# Editing an antibody Fv against PgeF

The target is the peptidoglycan editing factor PgeF from Synechocystis sp.

Target sequence: MTMGDDLWGWQNINGSPYLTCALLAPWPHAFFTRAFYPQLPEQLITYLDPQGKAFRVKQVHGDVTLTATEIGQTPLAPDSTHPPADGIISDAPHQGVWVASADCTPVLIGDLIGKRVAAIHAGWRGTKARIVPKTIDKFLALGSELKDLRVALGPAIAGEVYQVDPWVALEVGQSVQAVQKLATEEQQWDHLSTMVNPPVLPDAEPEKYRLDVRRINQLQLLELGFAQEQIAVAPHCTFQMEELFFSYRRTHTKEVQWSGIVSY

Starting Fv, numbered sequentially along each chain: VH: QVQLVESGGGVVQPGRSLRLSCAASGFTFSSYTMNWVRQAPGKGLEWVAIIWWDGSQKYYADSVKGRFTISRDNSKNTLYLQMNGLRAEDTAVYYCARDRGYSDETNFFDIWGQGTLVTVSS VL: EIVLTQSPDFQSVTPKEKVTITCRASQSISSWLHWYQQKPDQSPKLLIMHASQSFSGVPSRFSGSGSGTDFTLTINSLEAEDAAAYYCHQSFSLPLTFGPGTKVDIK

Predicted complex (target, then binder):
Amino acid sequence: MTMGDDLWGWQNINGSPYLTCALLAPWPHAFFTRAFYPQLPEQLITYLDPQGKAFRVKQVHGDVTLTATEIGQTPLAPDSTHPPADGIISDAPHQGVWVASADCTPVLIGDLIGKRVAAIHAGWRGTKARIVPKTIDKFLALGSELKDLRVALGPAIAGEVYQVDPWVALEVGQSVQAVQKLATEEQQWDHLSTMVNPPVLPDAEPEKYRLDVRRINQLQLLELGFAQEQIAVAPHCTFQMEELFFSYRRTHTKEVQWSGIVSY
Amino acid sequence: QVQLVESGGGVVQPGRSLRLSCAASGFTFSSYTMNWVRQAPGKGLEWVAIIWWDGSQKYYADSVKGRFTISRDNSKNTLYLQMNGLRAEDTAVYYCARDRGYSDETNFFDIWGQGTLVTVSS
Amino acid sequence: EIVLTQSPDFQSVTPKEKVTITCRASQSISSWLHWYQQKPDQSPKLLIMHASQSFSGVPSRFSGSGSGTDFTLTINSLEAEDAAAYYCHQSFSLPLTFGPGTKVDIK
Repeated sequence: MTMGDDLWGWQNINGSPYLTCALLAPWPHAFFTRAFYPQLPEQLITYLDPQGKAFRVKQVHGDVTLTATEIGQTPLAPDSTHPPADGIISDAPHQGVWVASADCTPVLIGDLIGKRVAAIHAGWRGTKARIVPKTIDKFLALGSELKDLRVALGPAIAGEVYQVDPWVALEVGQSVQAVQKLATEEQQWDHLSTMVNPPVLPDAEPEKYRLDVRRINQLQLLELGFAQEQIAVAPHCTFQMEELFFSYRRTHTKEVQWSGIVSY
Repeated sequence: QVQLVESGGGVVQPGRSLRLSCAASGFTFSSYTMNWVRQAPGKGLEWVAIIWWDGSQKYYADSVKGRFTISRDNSKNTLYLQMNGLRAEDTAVYYCARDRGYSDETNFFDIWGQGTLVTVSS
Repeated sequence: EIVLTQSPDFQSVTPKEKVTITCRASQSISSWLHWYQQKPDQSPKLLIMHASQSFSGVPSRFSGSGSGTDFTLTINSLEAEDAAAYYCHQSFSLPLTFGPGTKVDIK
């Protein structure tokens, strides 16, 4: 029986659980849980590739993705040892690329043929600014082909609990080109709320909506021409699964989990 | 050349309202999260409120929640604090402060204004 | 809410001597602790960020250390202009909180 192919698997290191995705099986990778706090990518990479070098950026909720080489060439963010960006693409073997999250979507990408890997921090601001499509364009510019890419959208705050103001839901929704091209905002709202697996959900408060940022990122990828089989979406909610994940919406603390993928 | 200047302080009776302003210059105001911090006479510093660079999120200390409203007008490079239902314990020097970074990653204050005094007395 | 305590409340110190100020957090805040100096009738000024990183223009006699729950500000050789109140500040979580302050005077 081929039904029930579970793309998401729990792994364990010394009693600490972390998540992996079957689409990314060719690469050492992890969506780590809160159990690994306060370990940093420079320590965490040893679980994935003891010879690997960890790369990270100062995440600014923007739309910039840097190669590992560009990280060394980009001025540091103020008061940081890292340049400002929200995504990283590898450009040599044994490079671990890492993002932190606590409700924002960690996105890991592998190129089966070109061997490049990426990690993206995709919050609602970066999603509105289309950081994932811009990163895919960067893969293509580096010689990757769309059909060879595999994308995993990791644990994040779920749409059914992510209350937002109307303007946030609409502006992020408009980052989907099929929505943006509709003639009126009424048509845009209707499309966002009535499509199959809608990214915008009603809230009990009449001036609030709920937003599924992972679903918006999935829609952006499908519009680029990805097949559904190239995209895995984690069902895990960082807000609801308190025992496994930190959530900024839940606690307003700076505690984060890390997600990373290593090139070979 | 980077500067924050508060205004709008004064003496008011309990239950009244004041609106504080903070004029920013010398930097790209719309790129920075902003805060209000207050200091009662002879006392320590107390964080009051924060607003994201784009105005999308606002948070308040419990002592002012429901009475104070932080806002910003990025086209005028100005931060505001609307203070309603003022009480004697709100008497303080109010500082605006620039948060060095975005969102939850820094929240330390590299630029402060000179402060504006609010006195609430009957 | 994360409570910060400082010790001592007040210190009168002979010039050129070492000053040590401690700050303790009610729970771990990693390295999200910052130090400010406030001279009489002035606004606070940032001294140290992220527990141990000196802000631009801060004299080398100021240093910070610690992580987790216990933090220290050190003035290696006190100068007359260092007479001030010193506040620790955590940015680990909202609400942001300050320590109660340590007043340092010249003996």

All structures and outcomes here come from computation, and none has been measured.

## 1. VH Ser103, VL Met49 and VL Phe92

What happens on changing VH serine 103 to proline, VL methionine 49 to lysine and VL phenylalanine 92 to tryptophan? The serine grazes target His61, and the methionine rests on target Asp79. The phenylalanine lies against target Thr253 and Glu255, with a backbone hydrogen bond to Lys254.

This variant comes out ahead of the start in the prediction and becomes the current lead. VH Pro103 sits against target Val60 and His61, VL Lys49 forms a salt bridge with target Asp79, and VL Trp92 spans target Thr253 through Glu255 without the old backbone bond. VH Asp104 gains a hydrogen bond to target His61, while VH Thr106 replaces VH Asn107 in bonding to target Lys254. Charge pairing, a stiffer loop and a broader ring may all help, but no edit can be credited alone.

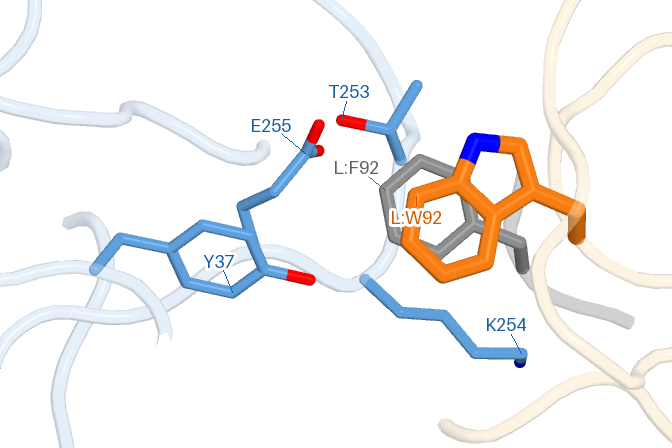
VL phenylalanine 92 (gray) to tryptophan (orange), with target Tyr37, Thr253, Lys254 and Glu255 in blue. Here and below, any dashes link polar atoms that lie close in one sampled model; some don't hold up in repeat predictions, and the text doesn't count them.

## 2. VH Trp52

VH Trp52, in CDR-H2, only brushes target Arg125 and Tyr248. What follows from changing tryptophan 52 to methionine?

The edit is predicted to destabilize the complex severely and is dropped. No reliable binding arrangement emerges. Such faint contacts do not explain the loss, though the bulky ring may support the shape of the binding loops.

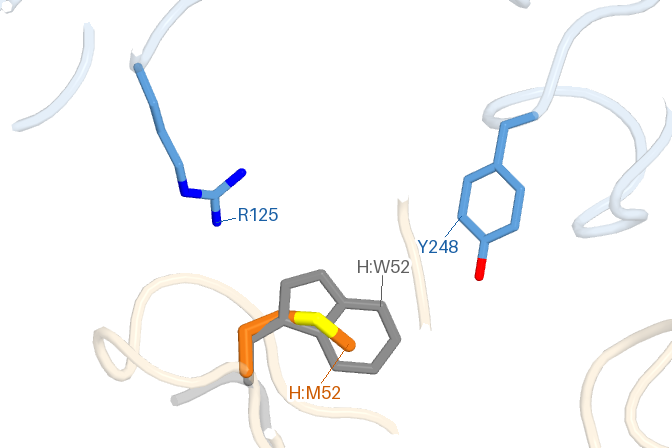
VH tryptophan 52 to methionine, beside target Arg125 and Tyr248.

## 3. VL Trp92

How does the design respond to changing VL tryptophan 92 to threonine? This CDR-L3 ring covers Thr253, Lys254 and Glu255 in a target loop.

Affinity is expected to fall sharply, so tryptophan stays. The Fv can no longer be placed with confidence. A small, polar side chain probably cannot replace the broad surface that the ring offers this loop.

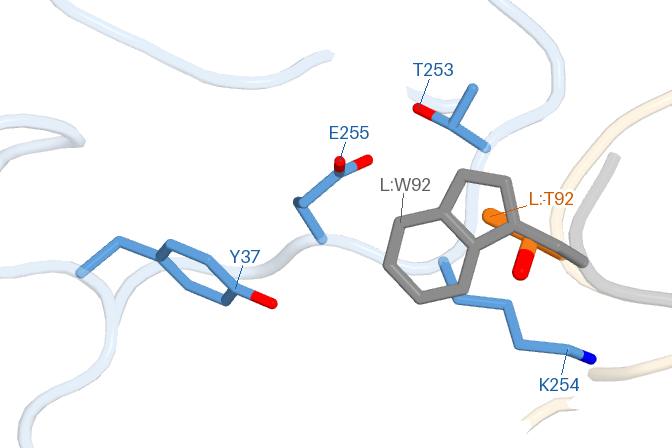
VL tryptophan 92 to threonine, with target Tyr37, Thr253, Lys254 and Glu255.

## 4. VH Pro103, VL Trp32 and VL Trp92

What is the joint effect of VH proline 103 to serine, VL tryptophan 32 to methionine and VL tryptophan 92 to phenylalanine? The proline meets target Val60 and His61. Both tryptophans touch target Lys254, and VL Trp92 also reaches the residues on either side of it.

The combination comes out far behind the current lead in the prediction, and none of it is kept. Its modelled placement is too uncertain to interpret. Two edits restore starting residues and the third removes a CDR-L1 ring, so thinner packing around target Lys254 is plausible, but their effects cannot be separated.

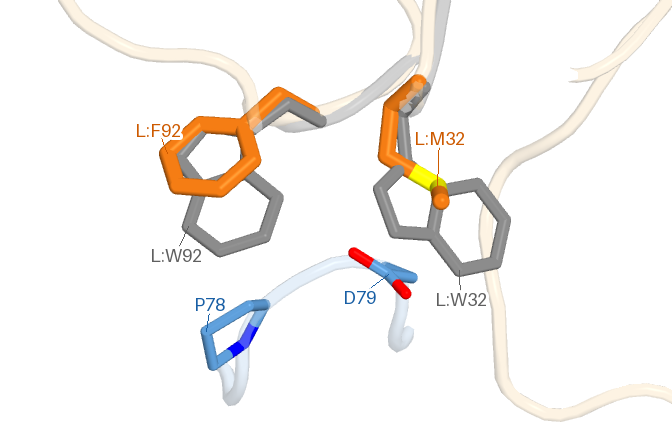
VL tryptophan 92 to phenylalanine and tryptophan 32 to methionine, with the old binder laid onto the new pose and target Pro78 and Asp79 drawn.

## 5. VH Tyr59

In CDR-H2, VH Tyr59 leans on target His252. What does changing tyrosine 59 to leucine do?

Leucine is predicted to stabilize the complex and joins the current lead. It still meets target His252, and VH Tyr102 gains a hydrogen bond to the backbone of target Pro78. The histidine contact apparently needs no aromatic partner, and a smaller nonpolar side chain may let the loops settle more comfortably.

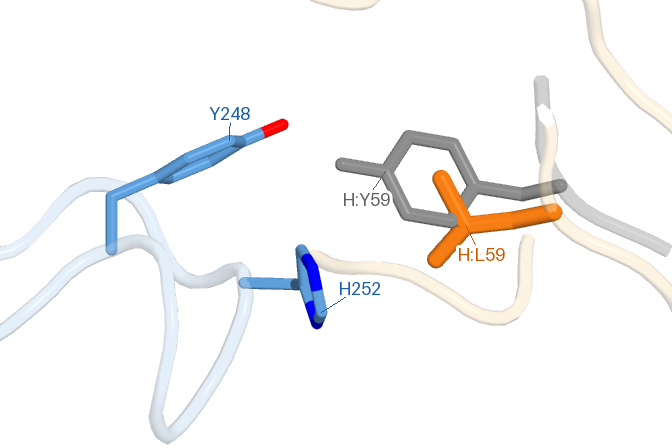
VH tyrosine 59 to leucine, near target Tyr248 and His252.

## 6. VH Asp104

In the current lead, VH Asp104 of CDR-H3 touches target His61 and forms a salt bridge with target Arg125. Does changing aspartate 104 to glutamine matter?

The two designs finish about level in the prediction, and aspartate is retained. Glutamine lies against both target residues without the salt bridge, while VH Tyr102 gains contact with target Ala77 and Pro78. The added packing may offset the lost charge pair.

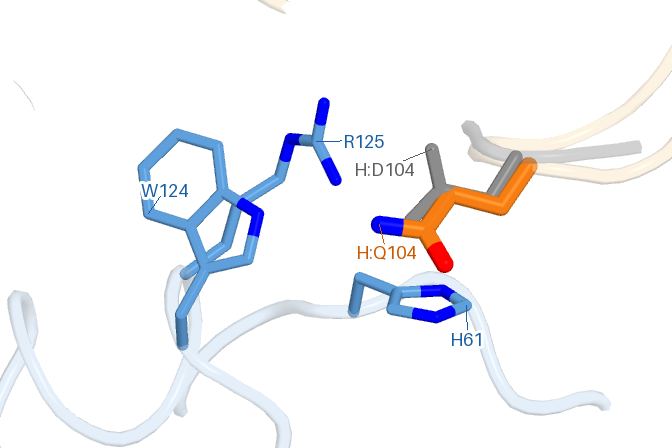
VH aspartate 104 to glutamine, with target His61, Trp124 and Arg125.

## 7. VL Leu94

What comes of changing VL leucine 94 to threonine? This CDR-L3 residue nestles against target His252, and their backbones share a hydrogen bond.

The edit is expected to reduce affinity greatly and is set aside. Threonine hardly reaches the histidine, and VH Ser56, Leu59 and Tyr102 lose their respective contacts with target Trp124, His252 and Lys58. A new salt bridge from VH Arg100 to target Asp79 and a hydrogen bond from VL Ser93 to the target His252 backbone do not compensate. Leucine's longer nonpolar side chain likely helps seat the wider interface.

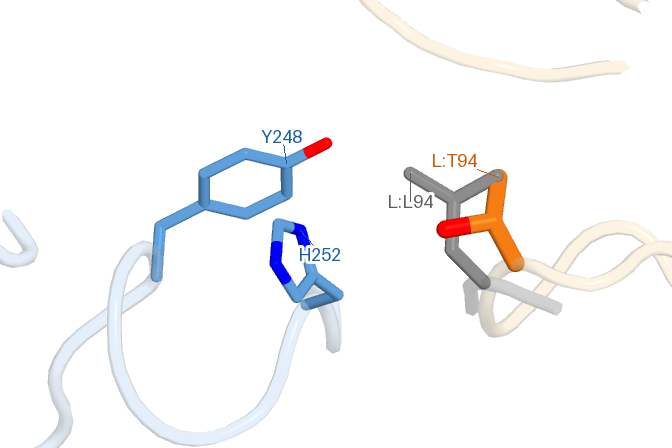
VL leucine 94 to threonine, beside target Tyr248 and His252.

## 8. VH Gly55

VH Gly55, in CDR-H2, lies just within reach of target Asp165 and Trp167. How does changing glycine 55 to tyrosine fare?

It comes out behind in the prediction, leaving the current lead unchanged. Tyrosine finds no lasting partner, VH Ser56 loses contact with target Trp167, and VH Leu59 parts from target His252. Glycine may permit a backbone turn that tyrosine strains.

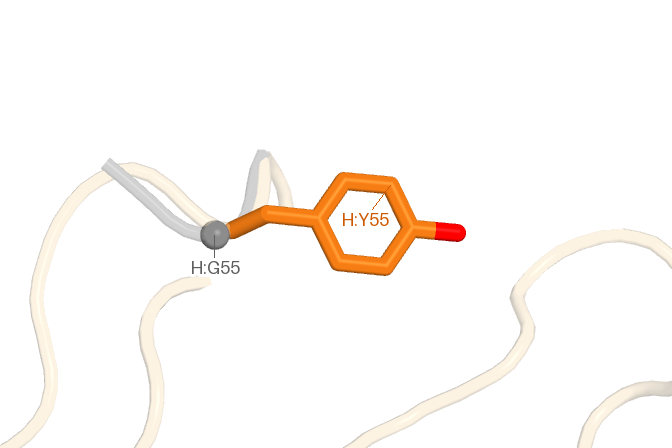
VH glycine 55 to tyrosine, with no target residue near enough to draw.

## 9. VH Asp104

What about changing VH aspartate 104 to glutamate, which lengthens the side chain and keeps its charge? The aspartate contacts target His61 and pairs with target Arg125.

A slight stabilization of the complex is predicted, and glutamate is carried forward. It rests against Tyr248 in a target helix instead of the former partners. Since the similarly long glutamine makes little difference, reach and charge may matter together, although the contacts show no new salt bridge.

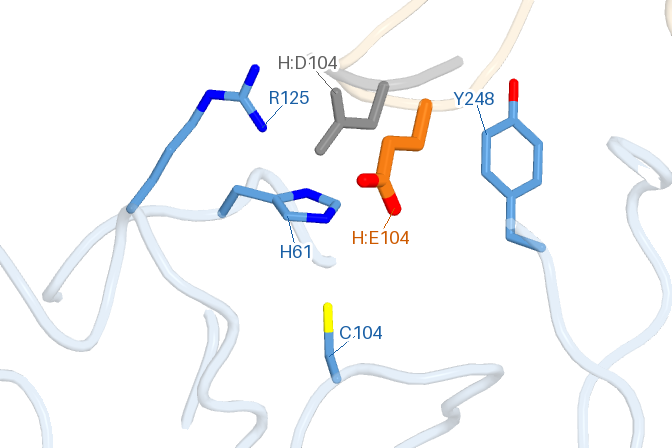
VH aspartate 104 to glutamate, with target His61, Cys104, Arg125 and Tyr248.

## 10. VH Phe108

VH Phe108, in CDR-H3, makes only glancing contact with target Asp79. What is the effect of changing phenylalanine 108 to tryptophan?

Expected affinity is essentially unchanged, so the edit is not adopted. The larger ring presses on target Asp79, but VH Thr106 and VL Ser91 each lose a hydrogen bond to target Lys254. The gain and the losses may cancel.

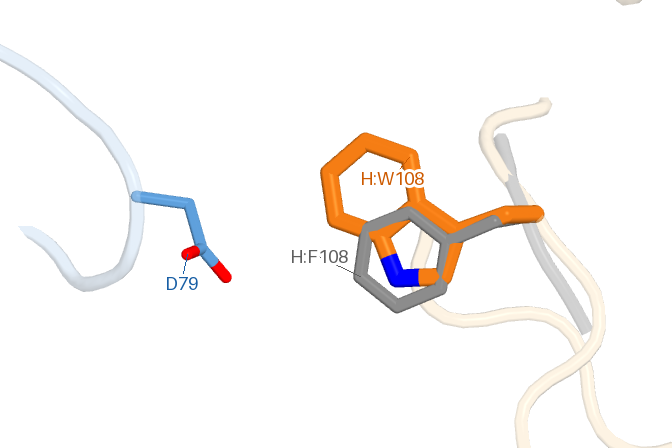
VH phenylalanine 108 to tryptophan, beside target Asp79.

## 11. VH Phe108

At that same faint contact with target Asp79, how does changing VH phenylalanine 108 to tyrosine compare?

Tyrosine comes out slightly ahead in the prediction and enters the current lead. It both touches target Asp79 and hydrogen-bonds to it. A hydroxyl suits a carboxylate, which may explain why tyrosine helps where tryptophan's extra bulk does not.

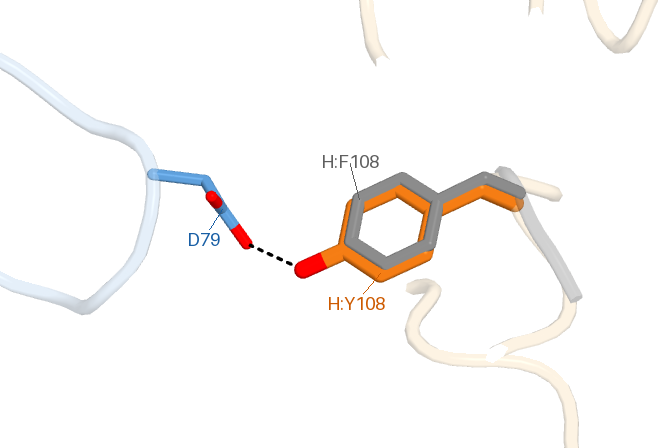
VH phenylalanine 108 to tyrosine, beside target Asp79.

## 12. VH Tyr102

What results from changing VH tyrosine 102 to leucine? This CDR-H3 residue lies across target Lys58 and Val60 and hydrogen-bonds to the backbone of target Pro78.

The edit is predicted to destabilize the complex, and tyrosine remains. Leucine keeps only the lysine contact. Nearby, VH Pro103 trades packing on target His61 for a backbone hydrogen bond, and VH Glu104 shifts from target Tyr248 to His61. Tyrosine's long ring and polar tip probably bridge target residues that leucine cannot span.

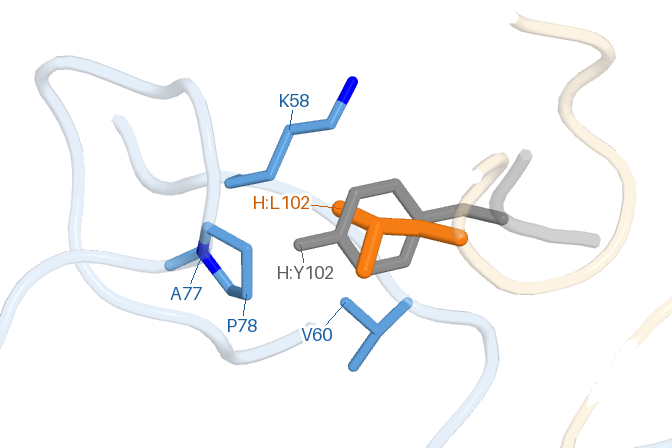
VH tyrosine 102 to leucine, with target Lys58, Val60, Ala77 and Pro78.

## 13. VH Trp53 and VL Leu94

VH Trp53 lies against target Arg125, while VL Leu94 holds target His252 through packing and a backbone hydrogen bond. What happens on changing tryptophan 53 to aspartate together with leucine 94 to asparagine?

The prediction puts this variant far behind, and both edits are discarded. It yields no trustworthy model of the contacts. Both edits replace nonpolar surface with short polar groups. The threonine result at VL 94 suggests that losing leucine contributes, but the effect at VH 53 is not isolated.

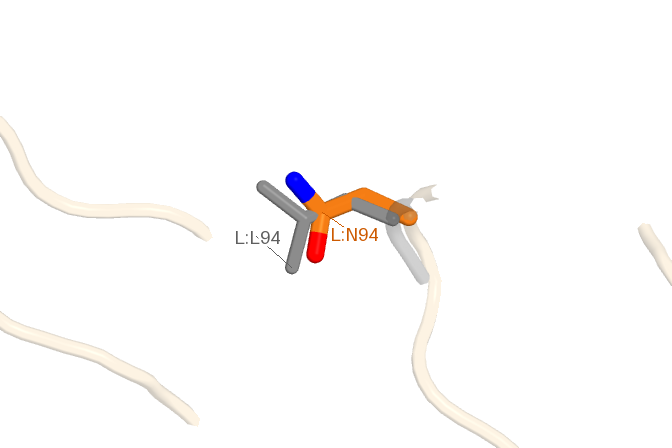
VL leucine 94 to asparagine, with the old binder laid onto the new pose and no target residue near enough to draw.

## 14. VL Gln53

VL Gln53, in CDR-L2, skims target Asp79. What does changing glutamine 53 to lysine bring?

The edit is expected to enhance affinity slightly and is kept. Lysine makes no persistent contact with the target, so the contacts do not explain the gain. Longer-range attraction to target Asp79 is one possibility.

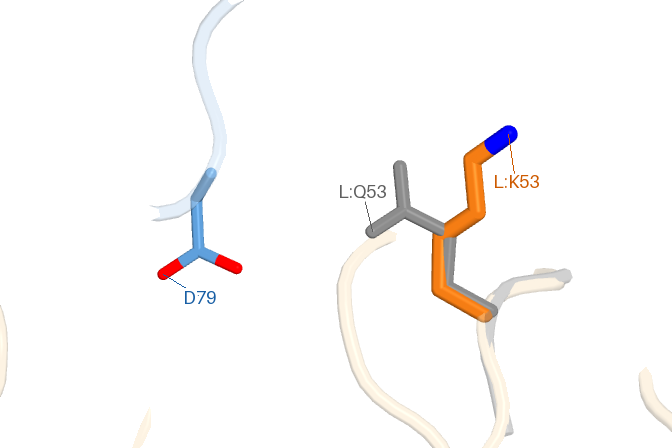
VL glutamine 53 to lysine, with target Asp79.

## What the predictions favor against PgeF

Variant 14 is the best overall and comes out far ahead of the start in the prediction, with a confidently modelled interface. It carries VH Leu59, Pro103, Glu104 and Tyr108, along with VL Lys49, Lys53 and Trp92.

Final Fv: VH: QVQLVESGGGVVQPGRSLRLSCAASGFTFSSYTMNWVRQAPGKGLEWVAIIWWDGSQKLYADSVKGRFTISRDNSKNTLYLQMNGLRAEDTAVYYCARDRGYPEETNYFDIWGQGTLVTVSS VL: EIVLTQSPDFQSVTPKEKVTITCRASQSISSWLHWYQQKPDQSPKLLIKHASKSFSGVPSRFSGSGSGTDFTLTINSLEAEDAAAYYCHQSWSLPLTFGPGTKVDIK

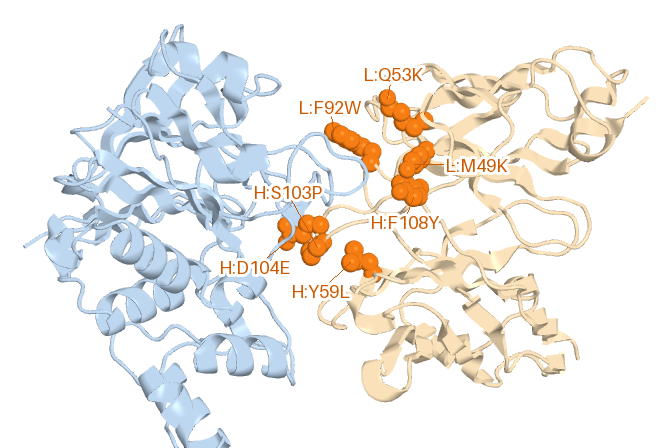
The final complex, with the target pale blue, the binder pale orange and side chains that differ from the start as orange spheres.

Along the target loop from His252 to Glu255, the predictions favor substantial nonpolar side chains: leucines at VL 94 and VH 59 against the histidine, and tryptophans at VL 32 and 92 around target Lys254. VH Thr106 and the backbones of VL Ser91 and Leu94 add hydrogen bonds. Target Asp79 appears to prefer positive charge and hydrogen-bond donors, supplied by VL Lys49 in the framework and VH Tyr108.

In CDR-H3, the favored design sets VH Tyr102 against target Lys58 and Val60, VH Pro103 against target His61 and Arg125, and VH Glu104 against target Tyr248, while VH Glu105 pairs with target Lys58. In CDR-H2, VH Trp53, Asp54 and Ser56 offer the helical target Arg125 a ring, an opposite charge and a hydrogen bond.

The predictions argue against short polar residues at VL 92 or 94, and against giving up the rings at VH 52 or 102. They also disfavor bulk at VH 55. Both VH Trp52 and Gly55 hardly touch the target, so sparse contact alone is a poor reason to replace a residue.